The target is a SnoaL-like domain-containing protein.

Target sequence: MSKSSAAAIVQEYHQAWTGGDVDRAMAYVAADVVCRAPGQDLSGIEAYRAFLAGFAPMLTGIGDIAAFAEGERVALFYYPRTAVTSTAPAAECFTVRDGQIVENVLIFDRLSYAPPAAGEQE

Starting minibinder sequence: SLYEKFMKNLALDILEKEVEEQKKEHPDKAEAYEEAIELVKEAKKAVKEGDKKKAKKRLYELARAVHDIADMEQFFFAIYVYFFVLEFMKKLQ

A model of the two together, with the target as the first chain:
Amino acid sequence: MSKSSAAAIVQEYHQAWTGGDVDRAMAYVAADVVCRAPGQDLSGIEAYRAFLAGFAPMLTGIGDIAAFAEGERVALFYYPRTAVTSTAPAAECFTVRDGQIVENVLIFDRLSYAPPAAGEQE
Amino acid sequence: SLYEKFMKNLALDILEKEVEEQKKEHPDKAEAYEEAIELVKEAKKAVKEGDKKKAKKRLYELARAVHDIADMEQFFFAIYVYFFVLEFMKKLQ
Repeated sequence: MSKSSAAAIVQEYHQAWTGGDVDRAMAYVAADVVCRAPGQDLSGIEAYRAFLAGFAPMLTGIGDIAAFAEGERVALFYYPRTAVTSTAPAAECFTVRDGQIVENVLIFDRLSYAPPAAGEQE
Repeated sequence: SLYEKFMKNLALDILEKEVEEQKKEHPDKAEAYEEAIELVKEAKKAVKEGDKKKAKKRLYELARAVHDIADMEQFFFAIYVYFFVLEFMKKLQ
């Protein structure tokens, strides 16, 4: 099998929190996890949980998900569907060790979740 | 109706309170949040006056202002405000 147990762990994690079950998702997350988010690291289980718990209620679906795995690394590419946008792609690159996510490099454009600039509204 | 105007202003009173709480929790950003609070107040006035275009403009400006203030810890509050504004806009139609 070309995919590792890392892929299975990330799949279960992502399905859990995107389905609204943040508690189940956090069972896959290491206590010393770091999420490398745009312009700011979110370090530790409390900051990581707060991020998931804040975003999960905004989701109405997931579009065009693709997954790639190599060893302990797993990358997901998808379109979060939300009331404010469904056309903003996101990517997450996870590192899994000892059955737990220890790192998540999170890529997305924050401005895609903001109102258009004043000139663009007109 | 008067009931509909009351409910819309109550919703904006709730939003104003939530922005005030962010101001209290982030004193280093208090001046920027005060400007956002003035946008809510102007939107509330516009709703009372029946000026839908002005109300919409101030609410979009509010959502942008909060997004510009927010860092990653506050990012979801910024998304929440924008979502609130979009849902509120539907009720102004």

All structures and outcomes here are computed predictions, and none has been tested by experiment.

The first variant makes the mutations Y60N and I79W in the starting design, and predicted binding is much weaker. Binder I79, on helix 5, rests against target F55, M58 and Y113, while binder Y60, on helix 4, only grazes target P115. The mutated binder cannot be placed reliably on the target. Tryptophan may be too large for the space isoleucine fills, although the two mutations are not separated. The starting design remains the reference, the best design so far.

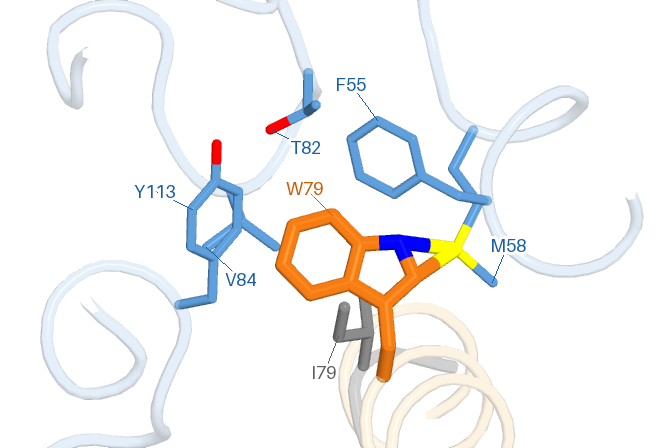
I79W is shown near target F55, M58 and Y113, with the old side chain in gray, the new one in orange and target residues in blue. Each close-up shows one of several predicted models, with close polar atoms joined by dashes; the text goes by what most predictions agree on, which may be fewer bonds.

With F76P and F83I, both on helix 5, predicted binding is much stronger. Binder P76 retains the phenylalanine's contacts with target F51 and G54, and binder I83 reaches target M58 and V84 as well as A83. Binder D71 and E73 also pick up target Q40 and L42, respectively. Smaller nonpolar side chains may let the helix settle closer, though neither mutation can be credited alone. This variant becomes the reference.

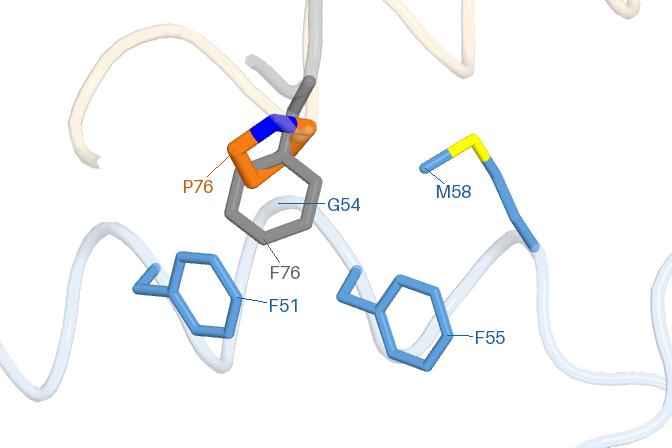
F76P is shown beside target F51, G54, F55 and M58.

R64I on helix 4 and Y82F on helix 5 together have a strongly negative predicted effect. The binder shifts: its residue 82 leaves target V84, Y113, A114 and P115 for F77 and A91, and its residue 64 loses target A117. Hydrogen bonds between binder H67 and target R110 also disappear. Both mutations remove polar groups, but the contacts do not show which one causes the move.

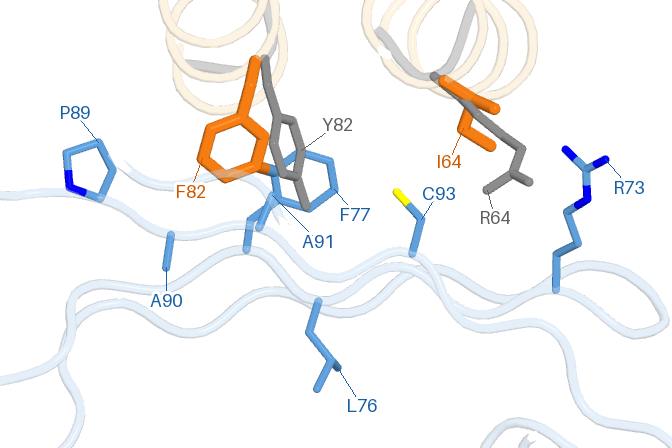
Y82F and R64I are shown with the old binder laid onto the new pose, along with target F77, P89 and A91.

V40I, on helix 3, leaves predicted binding about the same. Neither valine nor the slightly larger isoleucine makes a lasting contact with the target, which probably explains the indifference. Binder Y60 loses its contact with target Q121 at no evident cost, and the mutation is not kept.

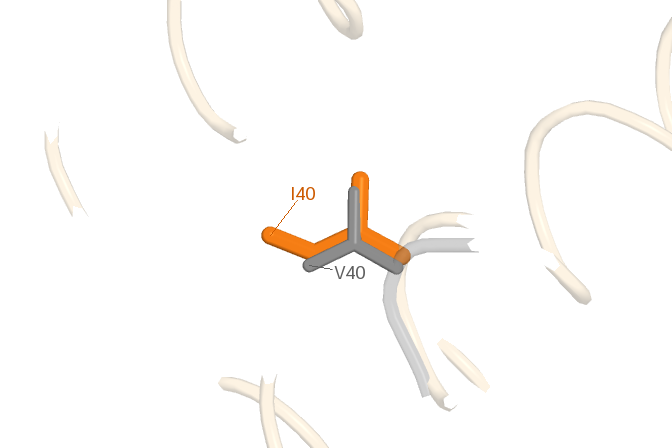
V40I is shown with no target residue close enough to draw.

The helix 5 mutation I79V is expected to enhance affinity. One carbon shorter, binder V79 keeps target M58 and Y113 but lets go of F55. Binder F75 now meets target F51, and binder R64 hydrogen-bonds to the backbone of target P115, while binder H67 and L86 lose contacts with target R110 and V84, respectively. A tight space at position 79 would fit both this result and the earlier one with tryptophan. I79V joins the reference.

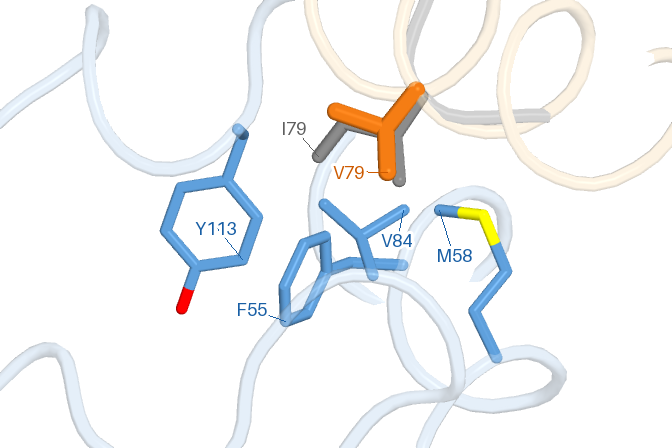
I79V is shown among target F55, M58, V84 and Y113.

Combining D71E, in the loop before helix 5, with E73H on that helix has a neutral predicted effect. Binder E71 forms a hydrogen bond to target Q40, where aspartate simply rested against it. Binder H73 keeps target L42 and adds packing and a backbone hydrogen bond with Q40. These polar contacts may do little more than replace bonds to water. The reference is unchanged.

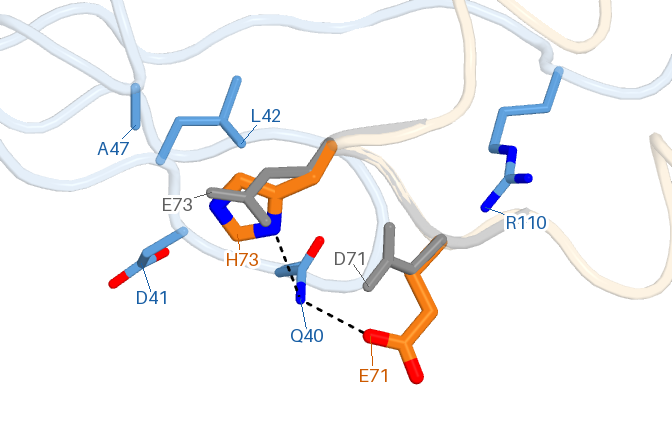
E73H and D71E are shown near target Q40, L42 and R110.

The variant with R64G and E73S is level with the reference by the score. Binder G64 gives up the hydrogen bond to the backbone of target P115, and binder S73 only brushes target Q40 and L42. New contacts from binder A63, H67 and L86 to target P115, R110 and V84, respectively, may compensate. Neither long charged side chain appears essential, and neither mutation is adopted.

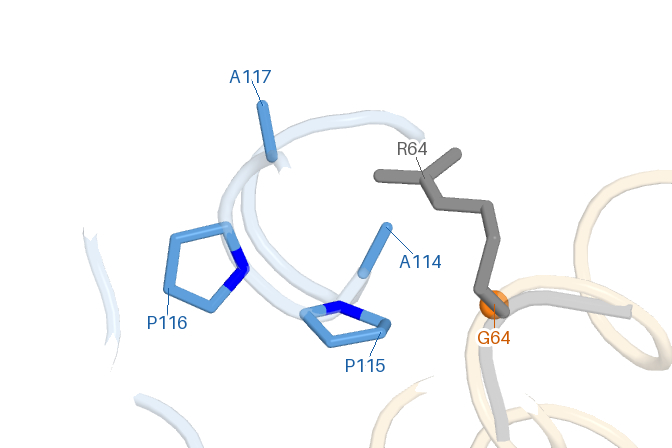
R64G is shown beside target A114, P115, P116 and A117.

M72I and P76F, both on helix 5, are expected to reduce affinity sharply. Binder M72 lies among target A37, P38, Q40, F51, F108 and R110. The branched isoleucine loses P38, R110 and the backbone hydrogen bond to Q40. Binder F76 adds target M58, but binder F75 comes off target F51. Lost reach at 72, restored bulk at 76, or both may unseat the helix. The reference keeps methionine and proline.

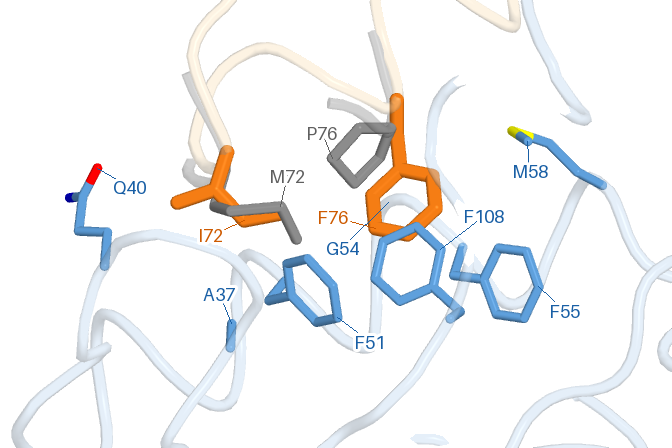
M72I and P76F are shown with target A37, Q40, F51, F55, M58 and F108.

H67W on helix 4, paired with Y80R on helix 5, makes little difference to predicted binding. Where binder H67 touches target A114, tryptophan spreads over target R110, Y113, A114 and P115. Binder Y82 meanwhile loses target Y113, so the larger ring may be trading one contact for another. Binder residue 80 stays at the fringe of target M58. Neither mutation is carried forward.

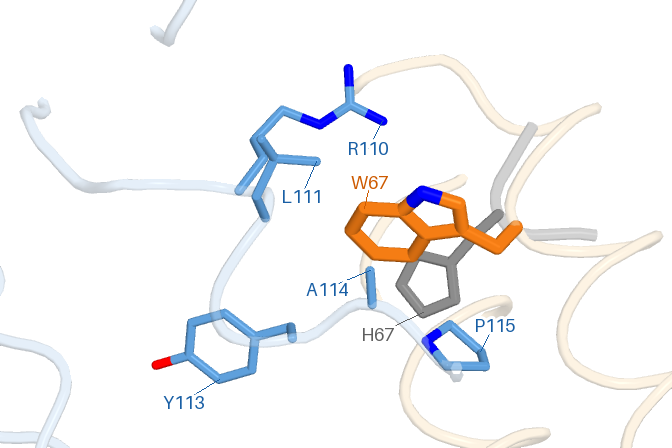
H67W is shown against target R110, Y113, A114 and P115.

For E73L and L86I, toward opposite ends of helix 5, the predicted effect is neutral. Binder L73 adds target A47 to the existing contact with L42, and binder I86 sits more firmly on target V84. These nonpolar pairings are chemically reasonable, but may be too peripheral to matter much. The reference stands.

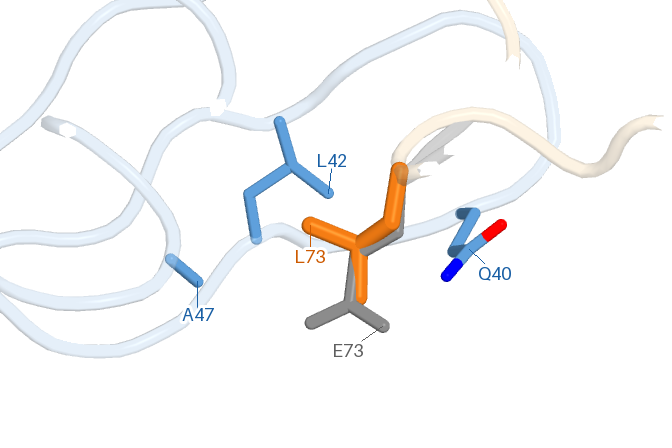
E73L is shown near target Q40, L42 and A47.

R64I with E73M leaves expected affinity essentially unchanged. Binder I64 packs against target P115 in place of arginine's hydrogen bond, binder M73 covers target L42 and A47, and binder Y60 gains target P115 and P116. The pair is not retained. Because I64 is tolerated here, Y82F becomes the likelier cause of the earlier shift, although the reference has changed since then.

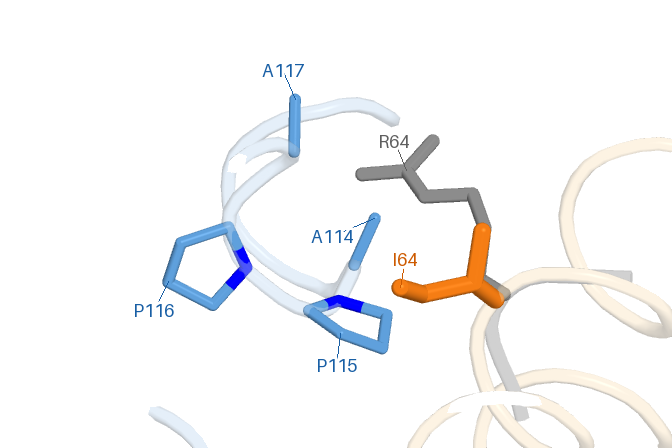
R64I is shown alongside target A114, P115, P116 and A117.

On its own, E73S is neither superior nor inferior by the score. The short binder serine only skims target Q40 and L42, where glutamate leaned on L42. Target R110 loses its contact with binder M72 and gains a backbone hydrogen bond with binder H67. Position 73 seems to need neither charge nor length, and the reference stays as it is.

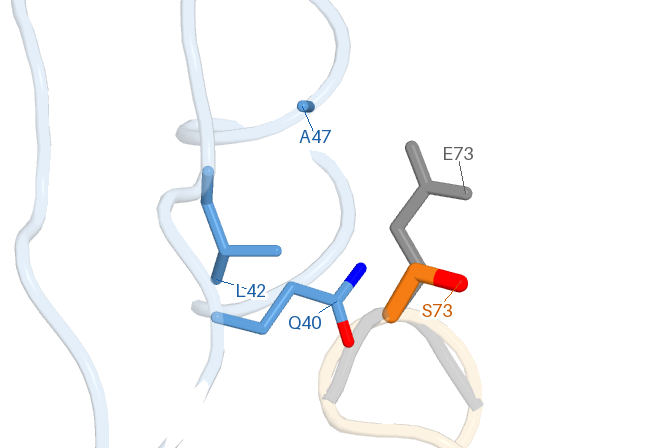
E73S is shown next to target Q40, L42 and A47.

Predicted binding is weaker with A63Q, on helix 4. Binder A63 lies just within reach of target P115, and glutamine packs against it more fully, so lost contacts do not explain the result. A long polar side chain may crowd the proline or shed water without finding a hydrogen-bond partner. Alanine is kept.

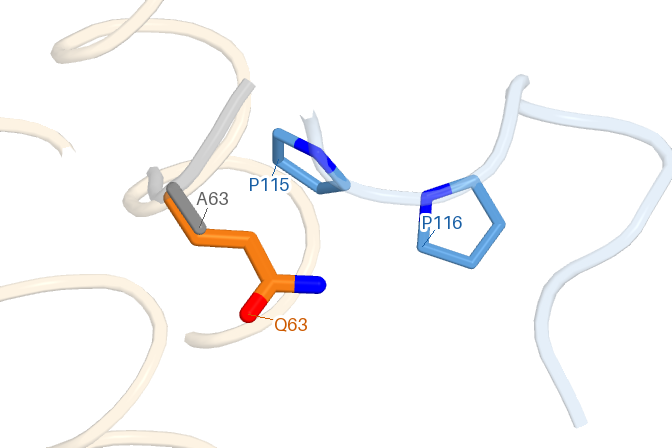
A63Q is shown with target P115 and P116.

The variant carrying M72E and E73L is far inferior by the score. Binder E72 forms a salt bridge with target R110, but loses target F108 and puts a charge beside target A37, P38 and F51. Binder L73 touches target L42 and A47, as it did in a neutral variant, so suspicion falls on M72E. Burying a carboxylate in this largely nonpolar pocket probably costs more than the salt bridge returns. Both mutations are dropped.

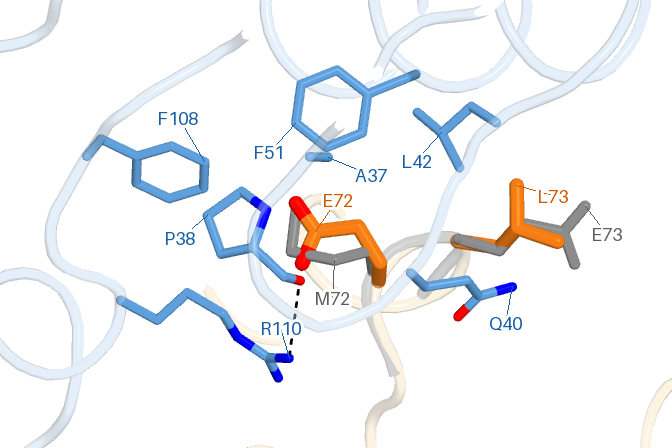
M72E and E73L are shown among target A37, Q40, L42, F51, F108 and R110.

V19S on helix 2 and L86H on helix 5 have a positive predicted effect. Binder H86 rests on target V84, which leucine hardly reached, while binder residue 19 has no stable target contact in either form. Binder Y3, on helix 1, gains target P57 and M58, though binder I83 loses target A83. The benefit could come from histidine's packing or from an adjustment among the binder's helices. Both mutations enter the reference.

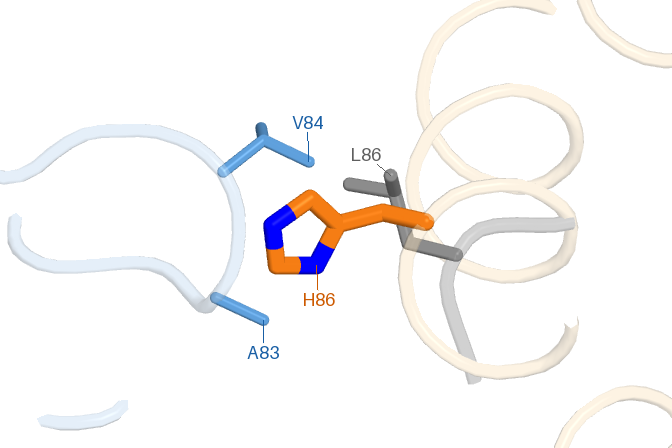
L86H is shown beside target A83 and V84.

The loop mutations A70G and D71L make predicted binding much weaker. In the reference, the backbone of binder A70 hydrogen-bonds to target R110, and binder D71 lies against target Q40. The variant has no dependable placement, so its contacts cannot be compared. Glycine may loosen the loop, and leucine removes an aspartate that could stabilize the start of helix 5. The original loop is retained.

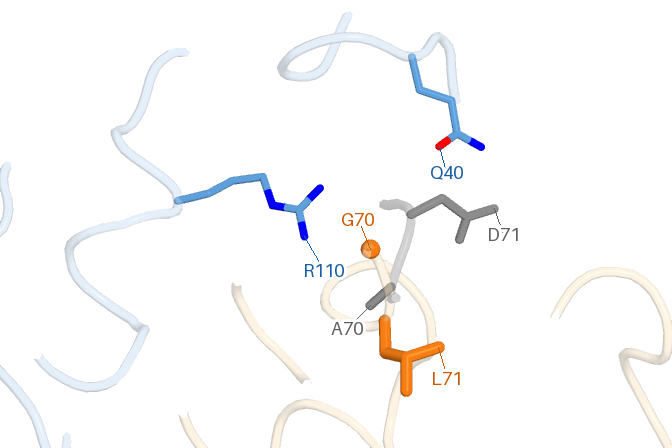
D71L and A70G are shown near target Q40 and R110, with the variant laid onto the earlier design's pose.

Y60R together with Y80K is expected to reduce affinity greatly. Binder Y60 packs against target Q121, whereas arginine only grazes target E120. Binder Y80 in this reference touches target G54 and M58 and hydrogen-bonds to the G54 backbone, and lysine keeps just a faint contact with M58. Binder Y3 also loses target P57 and M58. Flexible charged chains seem poor substitutes for one or both rings, and the variant is set aside.

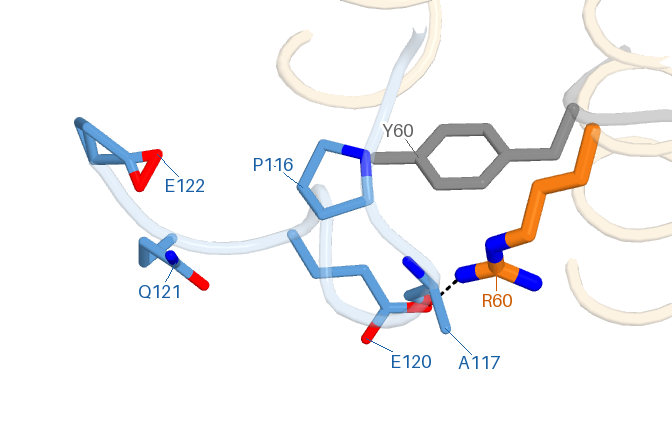
Y60R is shown with target P116, E120 and Q121.

With Y60W and E73S, predicted binding is stronger. Binder W60 keeps target Q121 and adds P116, whose ring suits an aromatic partner, while binder S73 remains marginal at target Q40 and L42. Binder L2 gains target G20, A56 and P57, although binder R64 and H67 each lose a hydrogen bond. Since E73S alone was neutral in an earlier reference, tryptophan is the likelier source of the gain. Both mutations are carried forward.

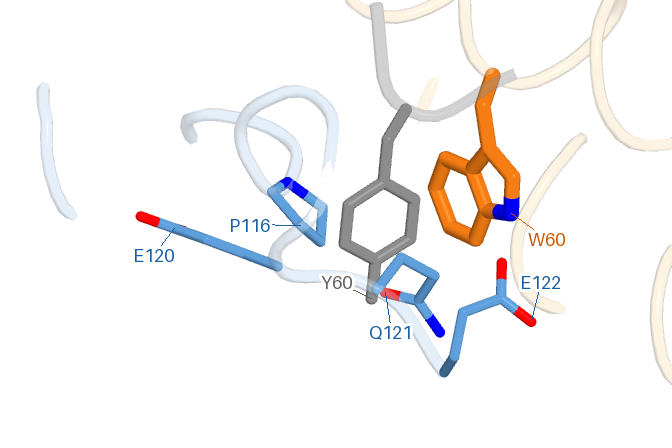
Y60W is shown with target P116, E120, Q121 and E122.

This last variant is the best design overall. It carries V19S, Y60W, E73S, F76P, I79V, F83I and L86H, its interface is modelled with confidence, and its predicted binding is much stronger than that of the starting design.

Final sequence: SLYEKFMKNLALDILEKESEEQKKEHPDKAEAYEEAIELVKEAKKAVKEGDKKKAKKRLWELARAVHDIADMSQFPFAVYVYIFVHEFMKKLQ

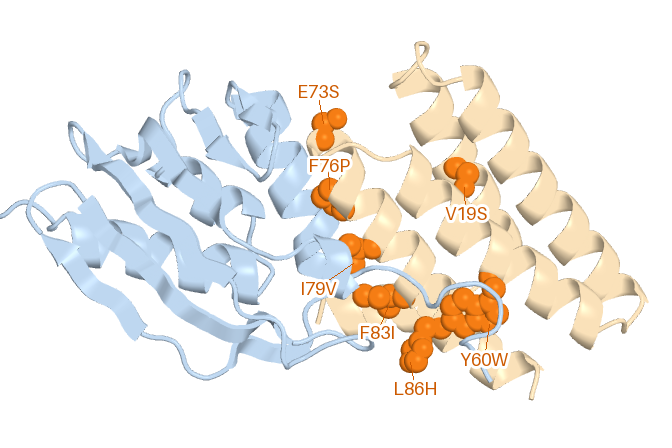
The whole final complex is shown with the target in pale blue, the binder in pale orange and the side chains that differ from the start as orange spheres.

The predictions favor a binder whose helix 5 presents a closely fitted nonpolar face to target F51, F55, M58, V84, F108 and Y113. At binder position 72 they favor flexible, uncharged methionine, supported by the rings of F75 and Y82. Compact side chains suit the rest of that face: valine at 79, and proline at 76 together with isoleucine at 83. Histidine at 86, facing target V84, is favored in combination with serine at 19. The binder's A70 and D71 loop is best preserved against target R110 and Q40.

Along the target's proline-containing tail, the predictions favor a large aromatic residue at binder position 60 and a small one at 63. Binder L2, Y3 and F6 add nonpolar contacts around target P57 and M58. Binder position 73 accepts many side chains, and 64 and 67 also appear to have some latitude.

The predictions argue against glutamine at binder position 63. On the less certain evidence of paired mutations, they also argue against charge or branching at 72, bulk at 76 or 79, removing the hydroxyl of Y82, and replacing both Y60 and Y80 with basic residues. Extra contacts, even a salt bridge, do not by themselves raise expected affinity, and a side chain's fit in size and polarity appears to matter more.